# Editing a nanobody against VapC20

The site on the 23S rRNA-specific endonuclease VapC20 posed a mixed chemical problem. Its helices and loops placed hydrophobic side chains beside charged groups and exposed backbone, so a binder had to cover nonpolar surface without stranding polar atoms. All structures and binding outcomes here were estimated by computation, and none was measured.

Target sequence: MNTKRLLLDTVFIQALLNRRDQYHFQSRAAFPMVREALEVWVTQAVLTEVGNALSGIDRSAAVQFIEQCYQTVNVRVVSVDRALLMRALRLYGSRQDKTWGLTDCISFAVMQEQGLLEALTADEHFVQAGYRALLLNP

Starting nanobody: QVQLQESGGGLVQPGGSLRLSCAASGFTIRNRALRWYRQAPGEEREFVAFISSSGDDINYADSVKGRFTISRDNGKNTLYLQMNSLKPEDTAVYFCVASLSGLLVSWGQGTQVTVSS

Modelled complex:
Amino acid sequence: MNTKRLLLDTVFIQALLNRRDQYHFQSRAAFPMVREALEVWVTQAVLTEVGNALSGIDRSAAVQFIEQCYQTVNVRVVSVDRALLMRALRLYGSRQDKTWGLTDCISFAVMQEQGLLEALTADEHFVQAGYRALLLNP
Amino acid sequence: QVQLQESGGGLVQPGGSLRLSCAASGFTIRNRALRWYRQAPGEEREFVAFISSSGDDINYADSVKGRFTISRDNGKNTLYLQMNSLKPEDTAVYFCVASLSGLLVSWGQGTQVTVSS
């Protein structure tokens, strides 16, 4: 039996909700994977970025998606508390050799803590961090 | 009208068995992931079992693994939970859940299972 435990990244959600995104078609095709996963993880930092990015594009779609993340059964929304943020900051500050954003580092800290190996994203930073980016290499 | 109706709950002694059914109406369970959850008094709802839309992927909460079996019959539009070796801590209201479009889900009304001597 092959069970999926996934992290959602901003790139996937923006692509899903914006018809003009270069990854829109791929994200729509991958969305059944989210519904069928045993565990789908997403941070409040990612959801906040989605809300900001969709402000001038489709504000209603962002609201609906974020609300559904809290209402459905297999999605775990991770609050960014002080302990998580400090772990992410240590990673962020220690990798002077990378261009990883802080939101990515928060996601990496969650993935390490929860033993997650795969993320729904096209962001190469996830590959650099040792994770599988499902929109790049399904 | 989309509805899920559980049945098969009741009072049973420790070590006993029950088979829960969840009949869907107003939609087909075919091509939908299905789940069982339960809620004990004063507790939050907790995951019990999952079966994928194809039936090929099945998962259980650690607390029920080896004792409970989830199954589906798409022809009868029904989800099942076979519960064996029941324990007092299995006492709860049991709910079936079906995936809909997007991230939406439909919940059943629940059926009471009570394990007591």

Numbering is sequential along each chain rather than by an antibody scheme. Each design was compared with the baseline, the best design up to that point.

## F50P

With F50P, predicted binding fell sharply. Binder F50, in CDR2, had only grazed target E36, yet the variant could not be placed reliably on the target. Proline removes both the aromatic ring and a backbone NH, so it may have disturbed the fold supporting this face.

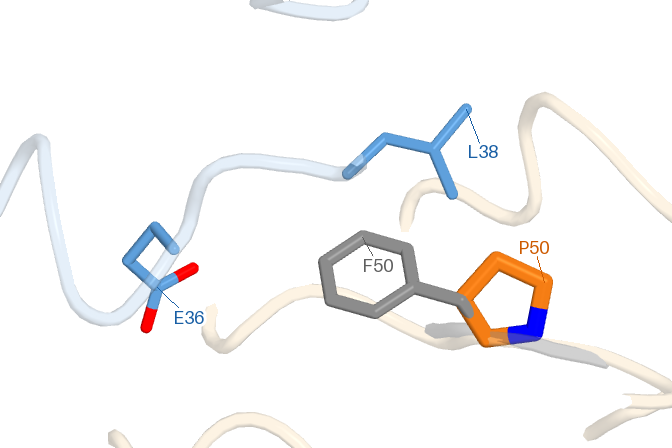
F50P laid onto the earlier pose near target E36 and L38, with the old side chain gray, the new one orange and target residues blue. Dashes in these pictures mark polar contacts in a single prediction; the text follows the consensus of the predictions, so the two can differ.

## L103D

Edited by L103D, the nanobody was expected to bind far less strongly. Its CDR3 leucine had nestled against target F31, F65, Q68, C69 and T72, with backbone hydrogen bonds to Q68 and T72. Aspartate gave no dependable pose, plausibly because a carboxylate is costly to bury in such a nonpolar pocket.

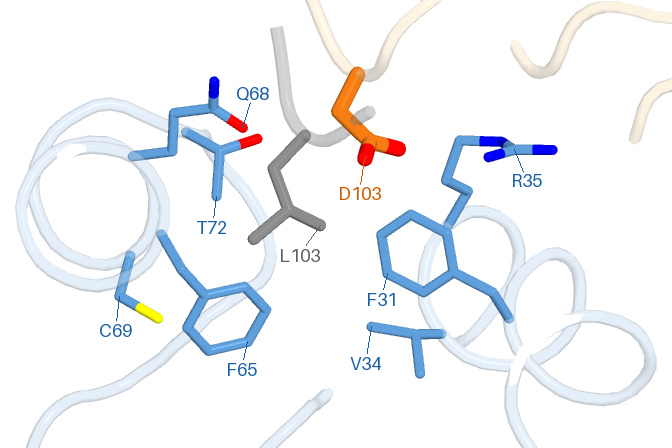
L103D laid onto the earlier pose, with target F31, F65, Q68, C69 and T72.

## G102D

The computed effect of G102D on affinity was strongly detrimental. This CDR3 glycine had brushed target F31, R35 and Q68. Despite the nearby arginine, aspartate left the complex poorly defined; perhaps the loop needed glycine's small size or backbone freedom.

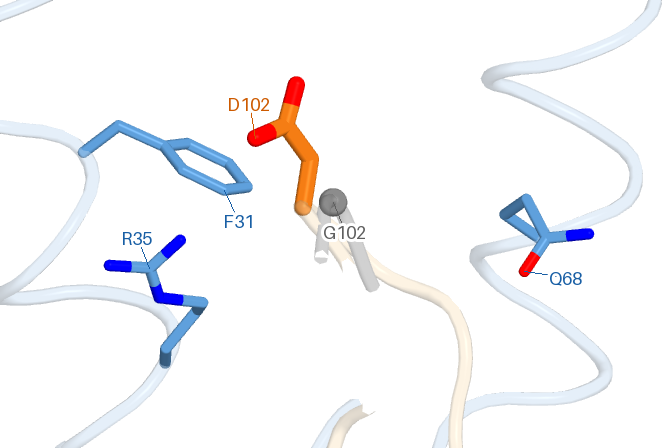
G102D beside target F31, R35 and Q68.

## L100K

For L100K, modelled binding dropped steeply. The CDR3 leucine had made only glancing contact with target R35, and no convincing pose emerged with lysine. Charge repulsion or a change in loop shape was possible, but so faint a contact could not settle the cause.

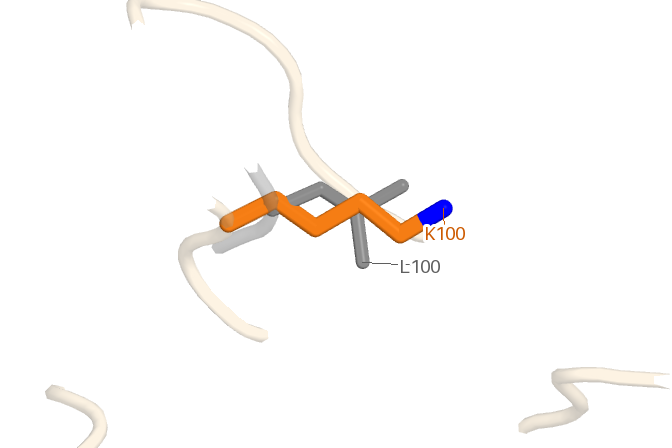
L100K, with no target residue close enough to be drawn.

## R32H

Carrying R32H, the binder was predicted to bind less strongly. Arginine in CDR1 had just reached target E36, whereas histidine made no persistent contact. The shorter, mostly neutral side chain probably gave up some attraction to the glutamate.

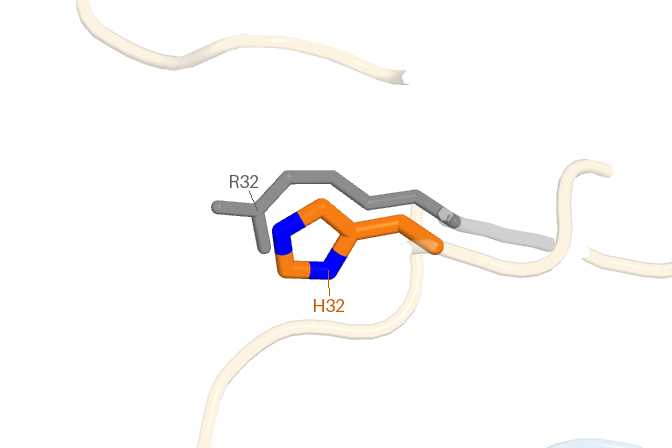
R32H, with no target residue near enough to be shown.

## L103S

The expected effect of L103S on affinity was severely unfavorable. Serine could not reproduce the binder leucine's packing around target F31 and F65, and the pose became uncertain. Since serine is neutral, losing hydrophobic bulk appeared damaging even without an added charge.

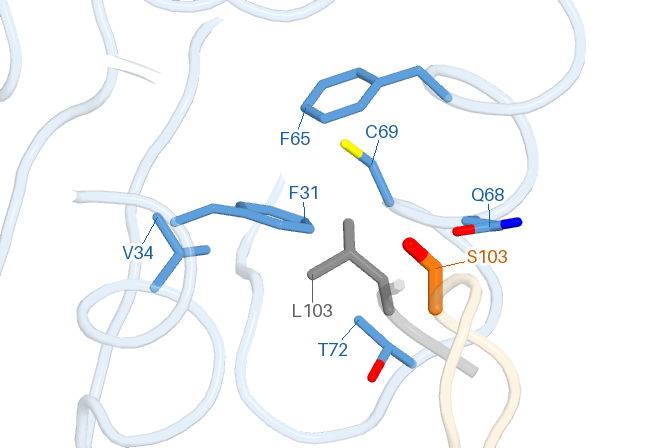
L103S laid onto the earlier pose, with target F31, F65, Q68, C69 and T72.

## F50N

With F50N, computed binding went far down. The light contact with target E36 gave way to an unresolved pose. Asparagine lacks proline's backbone restrictions, so the simplest reading of both edits was that the binder needed the ring itself, perhaps to brace neighboring side chains.

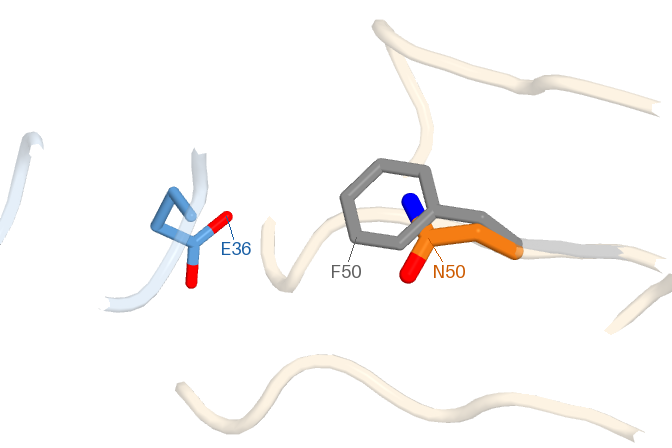
F50N laid onto the earlier pose, beside target E36.

## S53A

After S53A, the nanobody was expected to bind more weakly. This CDR2 serine had hydrogen-bonded to target E36 through both backbone and side chain. Alanine kept only the backbone bond, suggesting that the hydroxyl was a useful partner for the carboxylate.

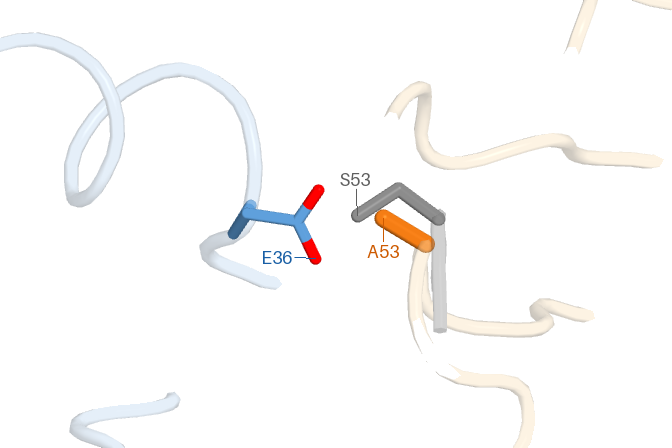
S53A beside target E36.

## L103W

The predicted effect of L103W on affinity was heavily detrimental. No trustworthy pose replaced the leucine's fit among target F31, F65 and C69. Tryptophan is amply hydrophobic, so its broad, rigid ring was probably the wrong size or shape for the pocket.

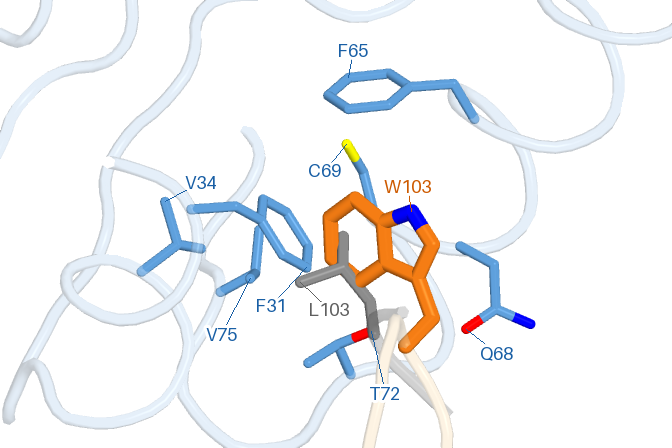
L103W among target F31, V34, F65, C69 and V75.

## L103K

For L103K, modelled binding again fell a long way. The leucine's contacts with the target pocket were lost to an ill-defined pose. Lysine has a hydrocarbon stem, but its charged tip presumably suited these surroundings no better than aspartate had.

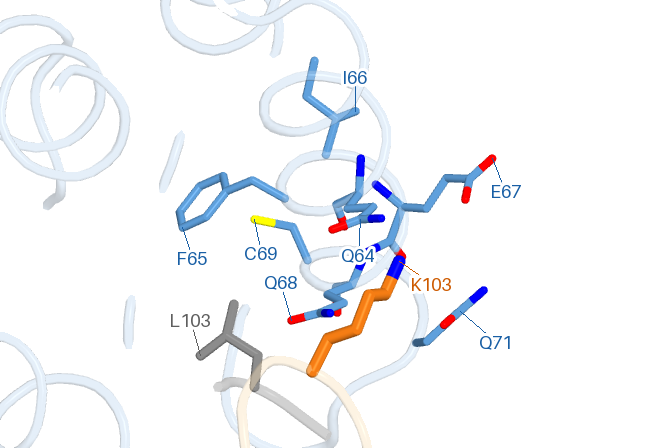
L103K laid onto the earlier pose, near target F65, Q68 and C69.

## I58L

Edited by I58L, the binder was predicted to bind more strongly. Neither isoleucine nor leucine at this CDR2 position held a lasting contact with the target, so the contacts did not explain the gain. I58L was carried forward into the baseline.

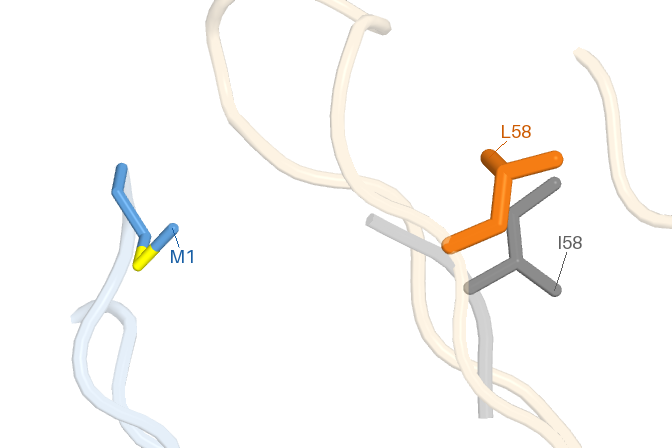
I58L, with target M1.

## S52G

The computed effect of S52G on affinity was detrimental. Serine and glycine both merely skimmed target E36, so no lost contact accounted for it. Glycine may have loosened CDR2 next to binder S53.

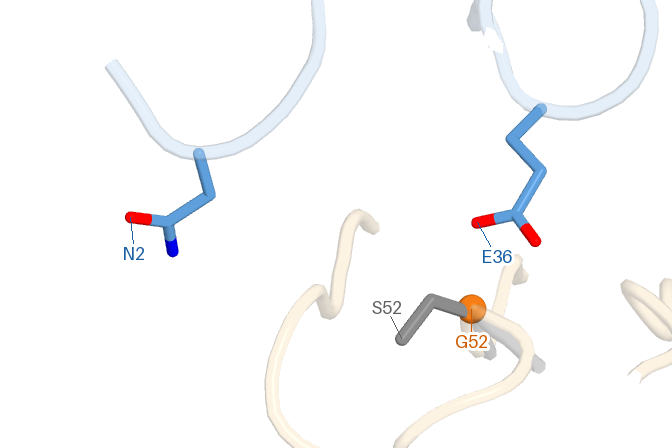
S52G near target N2 and E36.

## V105Q

With V105Q, predicted binding rose sharply. The CDR3 valine had simply rested on target V73. Glutamine instead packed against T72 and hydrogen-bonded to the V73 backbone and to N74. Its longer reach and terminal amide seemed well matched to the polar groups of this target loop.

Other contacts shifted too. Binder S99 gained packing against target R35, and the binder G102 backbone gained a hydrogen bond to that arginine. Meanwhile, binder R35 lost its packing on target V73, and binder L103 lost its backbone bond to target Q68. The benefit may therefore have included a resettling of CDR3. The baseline became I58L + V105Q.

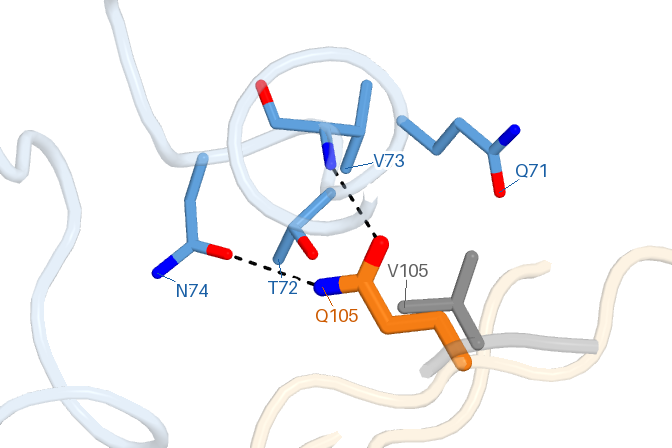
V105Q with target Q71, T72, V73 and N74.

## N59F

Carrying N59F, the nanobody was expected to bind about as strongly as before. The CDR2 asparagine had leaned on target L38, and phenylalanine kept that contact while also reaching K4. The extra packing apparently offered little net benefit, and the baseline kept asparagine.

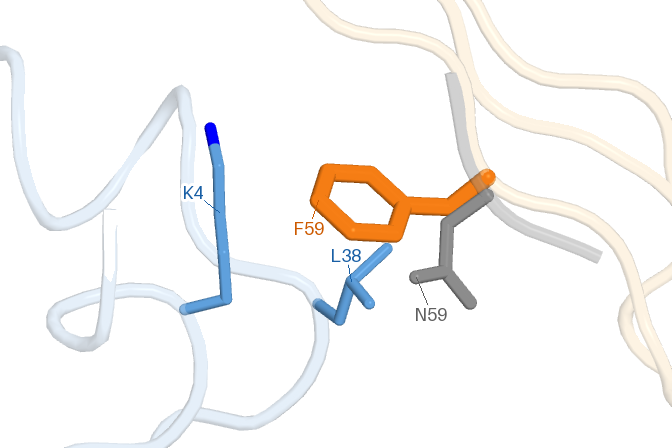
N59F against target K4 and L38.

## L103E

The modelled effect of L103E on affinity was strongly detrimental. In this baseline, leucine still filled the target pocket and held a backbone bond to T72, whereas glutamate yielded no reliable pose. Its extra length over aspartate presumably did not relieve the cost of burying a charge.

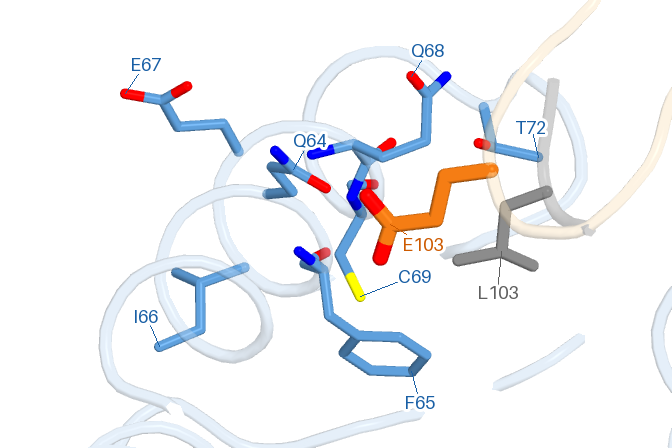
L103E laid onto the earlier pose, near target F65, Q68, C69 and T72.

## S52E

For S52E, computed binding dropped steeply. Where serine had lightly touched target E36, glutamate brought a like charge close to it, and binder L104 also lost its packing on target Q68. Repulsion was the likely cause. Together with S52G, this suggested a need for a small, neutral side chain rather than none at all.

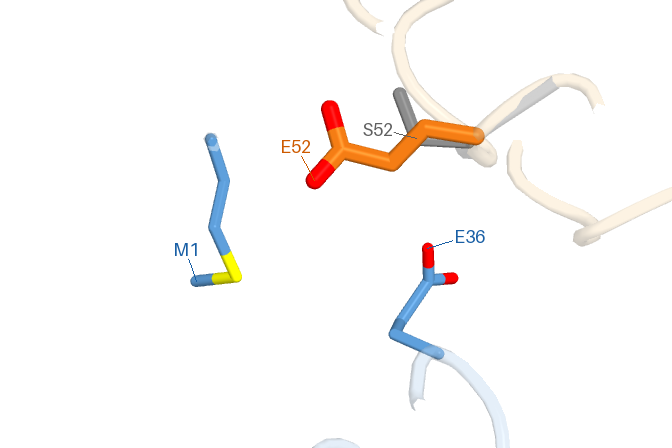
S52E with target M1 and E36.

## L104Y

After L104Y, the binder was predicted to bind about equally well. Both leucine and tyrosine at this CDR3 position lay against target Q68, and the ring found no new partner. The position seemed more tolerant than its neighbor L103, but the edit was not retained.

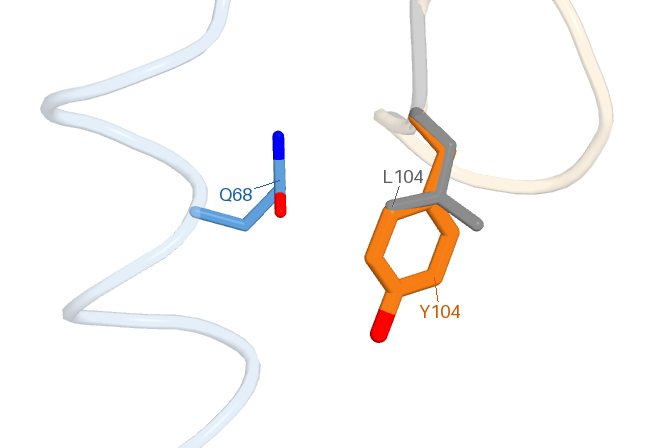
L104Y against target Q68.

## N59W

No real effect on affinity was expected from N59W. Tryptophan extended the asparagine's contact with target L38 to K4 and A37. Binder D57 gained a hydrogen bond to target N2, while binder F50 lost packing it had acquired on L38. As with phenylalanine, broader contact brought no clear advantage, and the baseline stood.

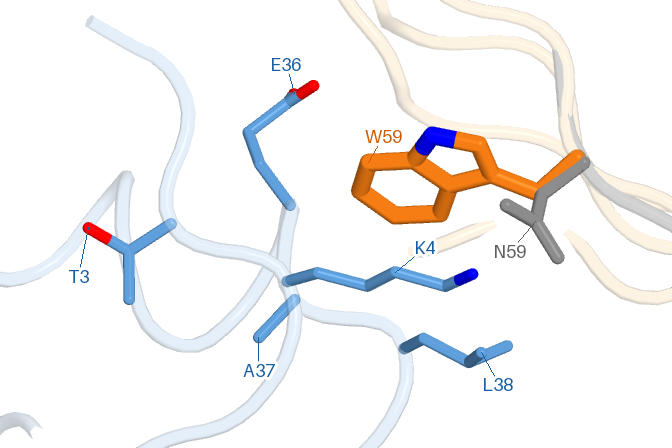
N59W near target K4, A37 and L38.

## The final design

The best design was I58L + V105Q. It had a confidently modelled interface and was predicted to bind far more strongly than the starting nanobody, with V105Q supplying the larger step.

Final sequence: QVQLQESGGGLVQPGGSLRLSCAASGFTIRNRALRWYRQAPGEEREFVAFISSSGDDLNYADSVKGRFTISRDNGKNTLYLQMNSLKPEDTAVYFCVASLSGLLQSWGQGTQVTVSS

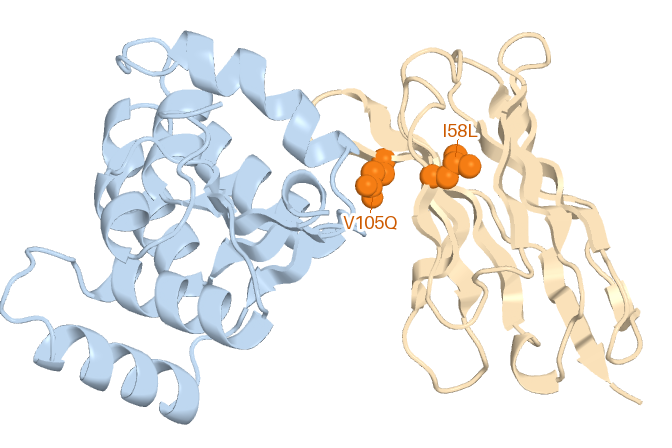
The whole final complex, with the target pale blue, the binder pale orange and the side chains that differ from the start as orange spheres.

## What this target wants from a binder

The predictions favored leucine at binder position 103, seated among target F31, F65, Q68, C69 and T72; charged, small polar and bulky aromatic replacements all fared far worse. Nearby, they favored keeping L100 and G102, and placing glutamine at 105 to hydrogen-bond with the target's V73 backbone and N74.

Around target E36, they favored a hydroxyl at binder position 53, serine at 52, arginine at 32 and phenylalanine at 50, and argued especially against an acidic residue at 52. Leucine was preferred to isoleucine at 58, for reasons unknown. Binder R35 bonded to the target backbone, F47 covered target L38, and Y37 and W107 covered target V73, although none of these was varied. Binder positions 59 and 104 accepted aromatic rings without predicted gain, so the models gave no reason to add bulk there.